Biochemist: A serine at the start of a helix, just after an aspartate, marks this site on the anti-sigma factor antagonist from Xylanibacillus composti.

The target sequence is: MKQVKFQVRTEETEQKITIVAEGELDLSTAPKLTEVIGQSVGRTDKLLEMDLGALQYIDSTGLGVMISMLKERDRLNAGVAISNIPPKIKRLFDITGVSRFLGGSRQ

The starting minibinder, 77 residues in three helices, is: MDEIEELFEDLLEFLRSLPPSEAVQMLKRLIAIDSENYPEELAEIEKSEESREARERAEERYKENLRFHLKILKEMQ

Backbone model:
Amino acid sequence: MKQVKFQVRTEETEQKITIVAEGELDLSTAPKLTEVIGQSVGRTDKLLEMDLGALQYIDSTGLGVMISMLKERDRLNAGVAISNIPPKIKRLFDITGVSRFLGGSRQ
Amino acid sequence: MDEIEELFEDLLEFLRSLPPSEAVQMLKRLIAIDSENYPEELAEIEKSEESREARERAEERYKENLRFHLKILKEMQ
Repeated sequence: MKQVKFQVRTEETEQKITIVAEGELDLSTAPKLTEVIGQSVGRTDKLLEMDLGALQYIDSTGLGVMISMLKERDRLNAGVAISNIPPKIKRLFDITGVSRFLGGSRQ
Repeated sequence: MDEIEELFEDLLEFLRSLPPSEAVQMLKRLIAIDSENYPEELAEIEKSEESREARERAEERYKENLRFHLKILKEMQ
């Protein structure tokens, strides 16, 4: 495989936990990201940040993972942000309507 | 396995919290993204010499995604 493999890692500071997703996010790789989110989503004492700067591809399933994370953080009244969204992926957030929930979820 | 089922239930519950017409529109647009991605993916695979397995994998991904979202659509009604 010559393409970047899907990788996910976490970074933590006193103020936030950052999940960095790299490569292709789809139905086959969504379980890995969902598992990592599940390890951090309950940490309501910190902002949870999803960094998509190294993401090469996302499909409808990957957008579903973003929705799931935003929903759970909203339920917990905990801060969440999605950052560094590549322009092509931002377009997908916009045309599906997911972008409307990025601002509302943090409130 | 369990993570995919959790994703299914979370997405279904989220969509059910929206006005029905808005939920259906969002789900249809999610499905449409996969329909646009699949031809682009096939075009990239045609440039590759080791393409048979990649083509089969891409087709399976598209079919699985479609099945996943069509099941959600059915459950919403």

Structural biologist: No affinity measurements lie behind this discussion; structures and outcomes alike are predictions. Each design is compared with its parent, the best design so far.

Biochemist: Binder Leu7 rests on target Gly64 and Val65, binder Ala32 has no steady partner, and binder His69 hydrogen-bonds to target Ser60. If Leu7Met, Ala32Leu and His69Asn were made, would binding suffer?

Structural biologist: No, predicted binding would actually improve, so this becomes the parent. Met7 reaches target Ala30 and Pro31 while keeping Val65, Leu32 grazes target Ile95, and Asn69 retains the Ser60 bond. Flexible methionine may fit its patch better, but no change is isolated.

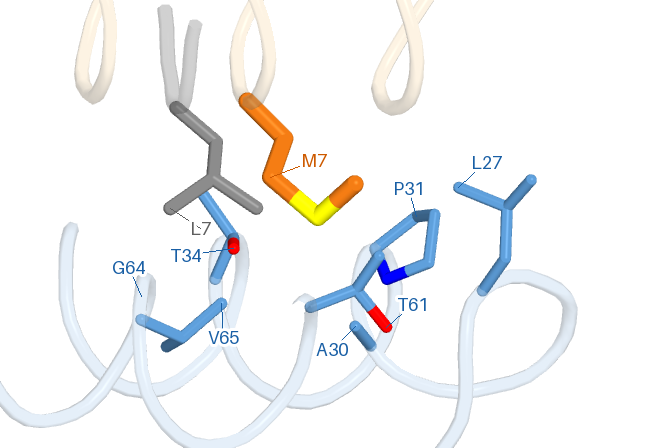
Leu7Met near target Ala30, Pro31, Gly64 and Val65, with the old side chain gray, the new one orange and target residues blue. Here and below, any dashes link polar atoms that lie close in one sampled model; the text follows the consensus of the predictions, so the two can differ.

Biochemist: Phe68, in binder helix 3, lies against target Leu27 and Thr61. Should I expect Phe68Leu to boost binding?

Structural biologist: No, expect a steep decline. No reliable bound arrangement emerges. Leucine is hydrophobic too, so the ring's size and flat shape probably matter.

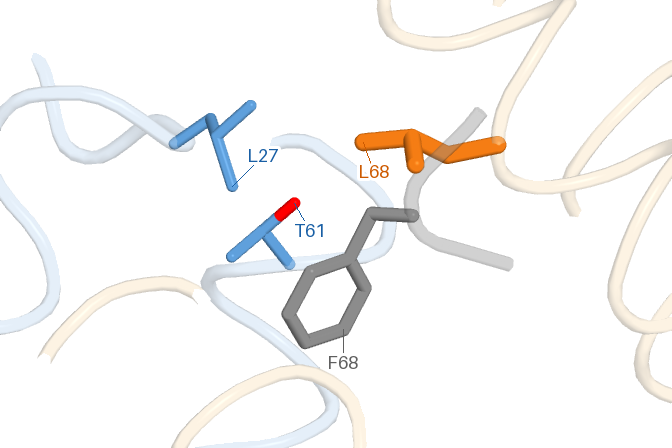
Phe68Leu beside target Leu27 and Thr61.

Biochemist: Ile4, early in binder helix 1, touches target Pro31. Is binding preserved, improved or reduced following Ile4Val?

Structural biologist: Preserved, as modelled, and the parent stays. Valine still meets Pro31, so isoleucine's extra carbon seems dispensable.

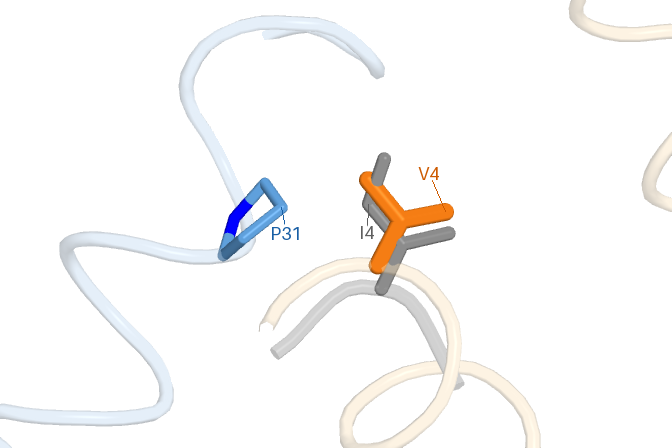
Ile4Val beside target Pro31.

Biochemist: Binder Met7 covers target Ala30, Pro31 and Val65. In helix 2, Ile33 sits among target Asp59, Leu63, Leu92 and Thr96, and Glu41 brushes target Tyr57. Do Met7Lys, Ile33Met and Glu41Tyr hurt binding?

Structural biologist: Yes, they hurt predicted binding, and the binder shifts. Met33 keeps the same partners, while Tyr41 meets Tyr57 and hydrogen-bonds to target Glu24. Lys7 leaves methionine's patch for target Leu27. A charge may suit that nonpolar patch poorly, though the other changes could contribute.

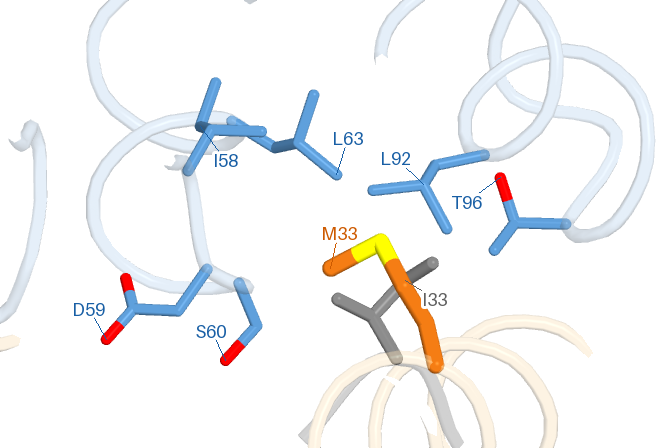
Ile33Met among target Asp59, Leu63, Leu92 and Thr96.

Biochemist: Binder Asn37 touches target Tyr57 and hydrogen-bonds to the Ile58 backbone, while binder Asn65 bonds to target Asp59. Do Asn37Leu and Asn65Ile compromise binding relative to the parent?

Structural biologist: Yes, they are predicted to compromise it. Leu37 contacts target Asp59 and Leu92, and Ile65 contacts target Asp59 and Thr61. Neither side chain can hydrogen-bond, and surrounding a carboxylate with hydrocarbon is probably costly.

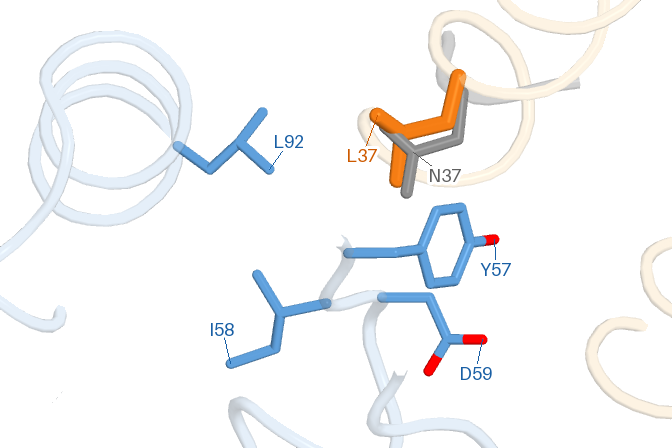
Asn37Leu near target Tyr57, Ile58, Asp59 and Leu92.

Biochemist: Glu36, in binder helix 2, only skims target Ile95. If Glu36Ile were made, would binding suffer?

Structural biologist: No, computed binding would improve, and the change is carried forward. Ile36 settles on target Leu92, and binder Leu32 replaces Arg29 against target Thr96. A nonpolar side chain likely suits this hydrophobic surface better than an acid.

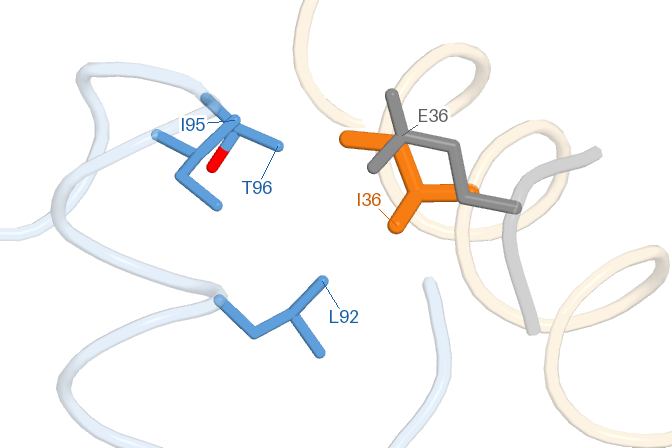
Glu36Ile near target Leu92, Ile95 and Thr96.

Biochemist: Binder Asp10 grazes target Ser68, and binder Leu32 leans on target Thr96. Should I expect Asp10Asn with Leu32Val to boost binding?

Structural biologist: No, expect little change, so the parent stands. Asn10 only brushes target Thr34 and Ser68, and Val32 still reaches Thr96, apparently doing leucine's job.

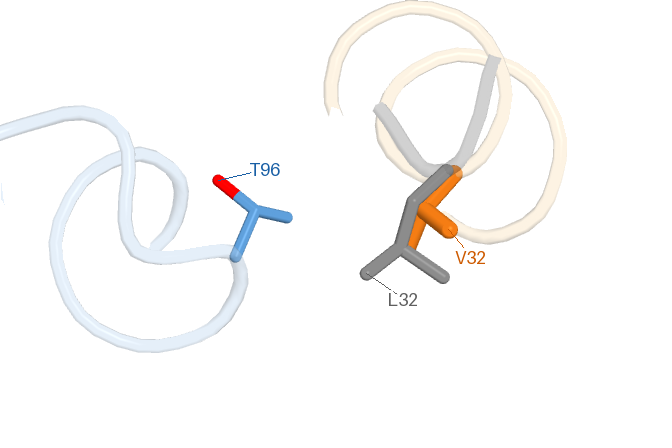
Leu32Val beside target Thr96.

Biochemist: Glu64, in binder helix 3, just reaches target Leu27. Is binding preserved, improved or reduced following Glu64Tyr?

Structural biologist: Preserved in the prediction, and the change is not kept. Tyr64 lies against Leu27, but binder Phe68 loses that contact, so one ring may simply substitute for another.

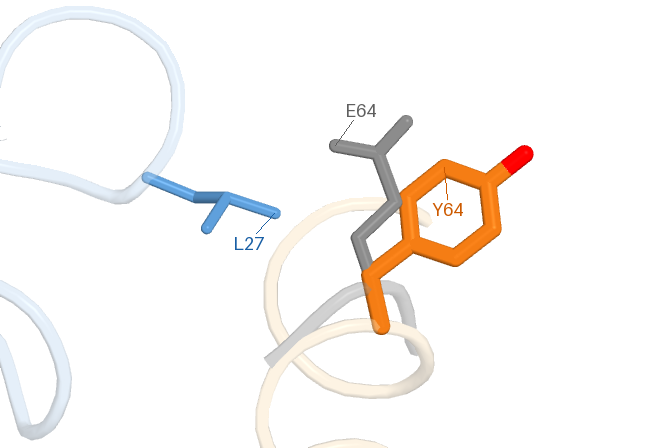
Glu64Tyr beside target Leu27.

Biochemist: Binder Arg61 forms salt bridges with target Glu24 and Asp26 and hydrogen-bonds to Tyr57. Binder Met7 covers the target's Pro31 patch, and Phe68 its Leu27. Do Met7Lys, Arg61His and Phe68Val hurt binding?

Structural biologist: Yes, predicted binding suffers badly, with no trustworthy placement of the binder. Shorter, mostly neutral histidine probably cannot keep the salt bridges, and both hydrophobic contacts may weaken, but these effects cannot be separated.

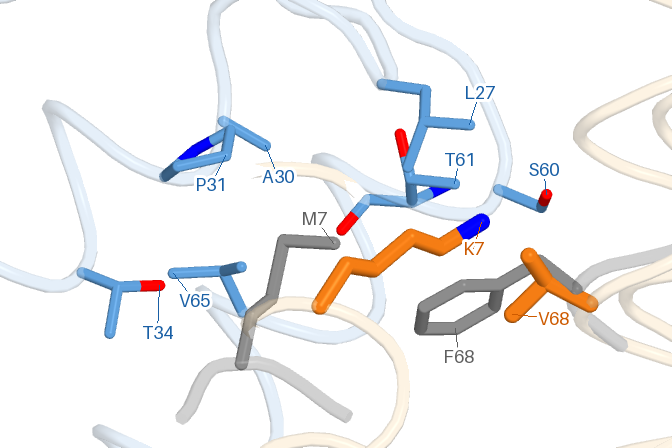
Met7Lys and Phe68Val laid onto the parent's pose, near target Leu27, Pro31, Thr61 and Val65.

Biochemist: Binder Asp10 still grazes target Ser68, and Gln25 in binder helix 2 has no regular partner. Do Asp10Leu and Gln25Glu compromise binding?

Structural biologist: No, they are a predicted improvement and give the new parent. Leu10 merely brushes target Thr34 and Ser68, and Glu25 target Phe101, which hardly explains the gain. It may be indirect: binder Leu11, Phe14 and Arg29 pick up target Val65, Ser68 and Phe101 respectively, although other contacts are lost.

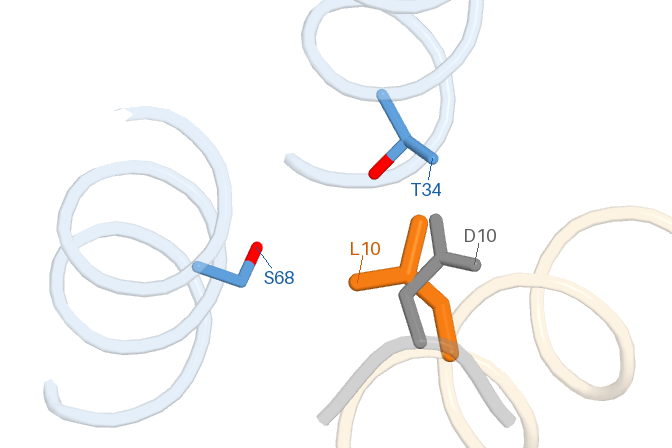
Asp10Leu near target Thr34 and Ser68.

Biochemist: In binder helix 2, Leu32 touches target Thr96, and Asp34 hydrogen-bonds to target Ser60's backbone and side chain, despite the like charge of nearby Asp59. If Leu32Ser and Asp34Leu were made, would binding suffer?

Structural biologist: Yes, modelled binding would suffer greatly. Neither new residue holds a steady contact. Aspartate can cap the exposed backbone at the start of the target's helix, which probably outweighs the repulsion, though losing Leu32 may also count.

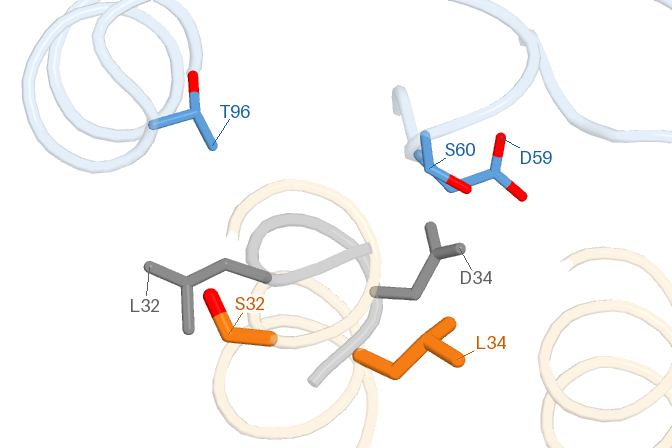
Asp34Leu and Leu32Ser near target Asp59, Ser60 and Thr96.

Biochemist: Binder Leu30 fits against target Ser60, Leu63 and Gly64. Binder Leu10 skims the target's Thr34 and Ser68, and Glu64 its Leu27. Should I expect Leu10Ala, Leu30Phe and Glu64Ser to boost binding?

Structural biologist: No, expect a decline. Phe30 adds target Ile67, Ala10 loses touch, and Ser64 still skims Leu27. The ring may crowd the target's helix, or Leu10 may be missed; the contacts don't settle it.

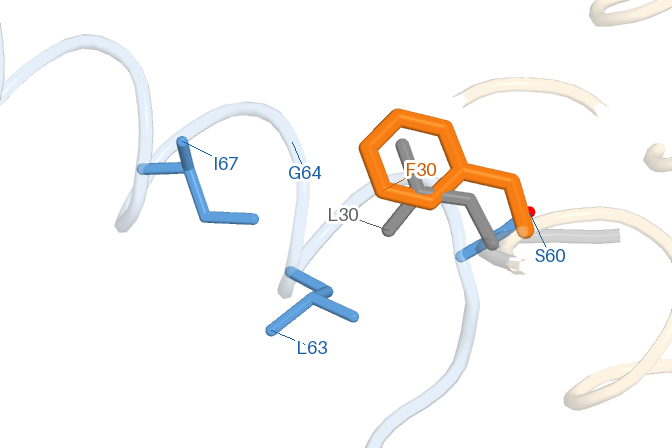
Leu30Phe against target Ser60, Leu63, Gly64 and Ile67.

Biochemist: Binder Ile4 grazes target Leu27 and Pro31, Met7 occupies its usual patch, and Asp34 holds target Ser60. Is binding preserved, improved or reduced following Ile4Phe, Met7Phe and Asp34His?

Structural biologist: Sharply reduced in the prediction, with the binder displaced. Phe4 only grazes Leu27, Phe7 spreads onto target Leu27 and Thr61, and His34 meets target Tyr57 and Asp59. The broader packing apparently cannot replace the lost Ser60 bonds, and the bulky rings may themselves cause the shift.

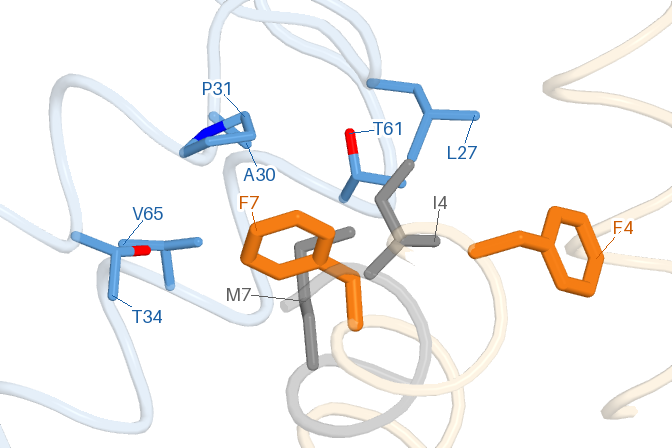
Met7Phe and Ile4Phe near target Leu27, Pro31, Thr61 and Val65, with the parent laid onto the new pose.

Biochemist: With binder Leu32 on target Thr96 and binder Asp34 on target Ser60, do Leu32Met and Asp34Gly hurt binding?

Structural biologist: Yes, they hurt computed binding. Met32 keeps Thr96, but Gly34 has no steady partner, again pointing to aspartate's bonds. Binder Asn65 now bonds to Ser60, perhaps cushioning the loss.

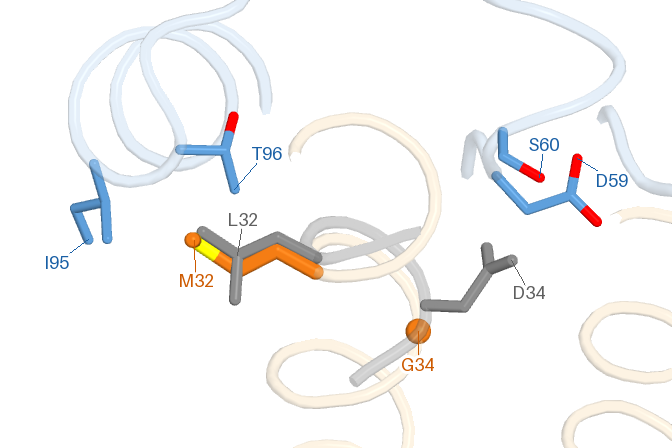
Asp34Gly and Leu32Met near target Asp59, Ser60, Ile95 and Thr96.

Biochemist: Phe14, in binder helix 1, lies across target Ile67, Ser68 and Lys71. Does Phe14Leu compromise binding relative to the parent?

Structural biologist: Yes, it is expected to. Leucine touches the same residues, so the partners alone don't explain it. The broader ring may cover them more fully.

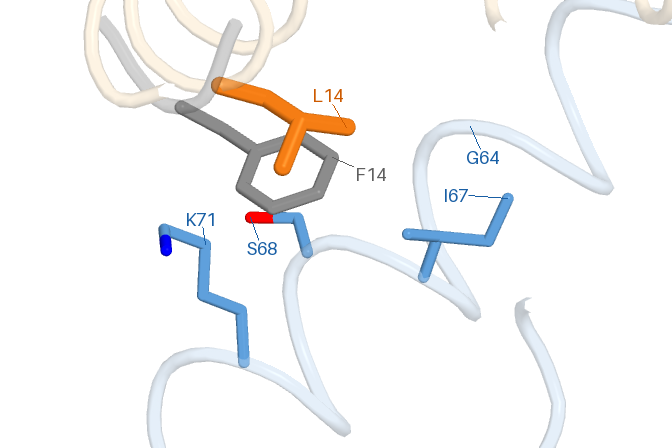
Phe14Leu near target Gly64, Ile67, Ser68 and Lys71.

Biochemist: Binder Ile36 rests on target Leu92. If Ile36Val were made, would binding suffer?

Structural biologist: No, predicted binding would hold steady, and Ile36 stays. Valine meets target Leu92, Ile95 and Thr96, suggesting that either branched, nonpolar side chain serves.

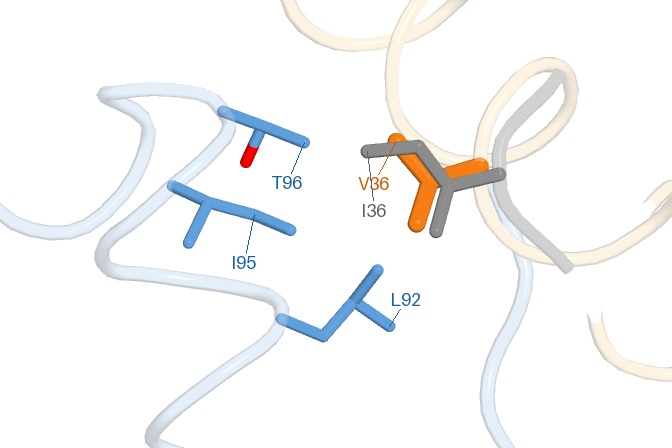
Ile36Val near target Leu92, Ile95 and Thr96.

Biochemist: Which design is best overall?

Structural biologist: The one carrying Leu7Met, Asp10Leu, Gln25Glu, Ala32Leu, Glu36Ile and His69Asn. It is predicted to bind far better than the start, with a confidently modelled interface.

Its sequence is: MDEIEEMFELLLEFLRSLPPSEAVEMLKRLILIDSINYPEELAEIEKSEESREARERAEERYKENLRFNLKILKEMQ

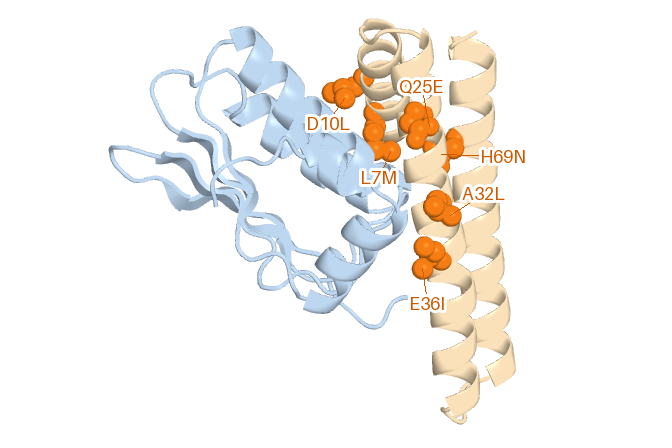
The final complex, target pale blue and binder pale orange, with side chains that differ from the start as orange spheres.

Biochemist: What does this target want from a binder?

Structural biologist: The predictions favor a polar center flanked by hydrophobic packing. Binder Asp34 and Asn69 hydrogen-bond to target Ser60, binder Asn37 and Asn65 to target Ile58 and Asp59, and binder Arg61 pairs with target Glu24 and Asp26.

Around that center, they favor aromatic rings at binder positions 14 and 68 and isoleucine or valine at 36, each supported by single changes. Met7, Leu11, Leu30, Met26, Leu32 and Ile33 complete the binder's nonpolar face, though their individual worth is less certain. The predictions argue against shrinking either ring and, from combined changes, against lysine at 7, hydrocarbon side chains at 37 and 65, and replacing Asp34.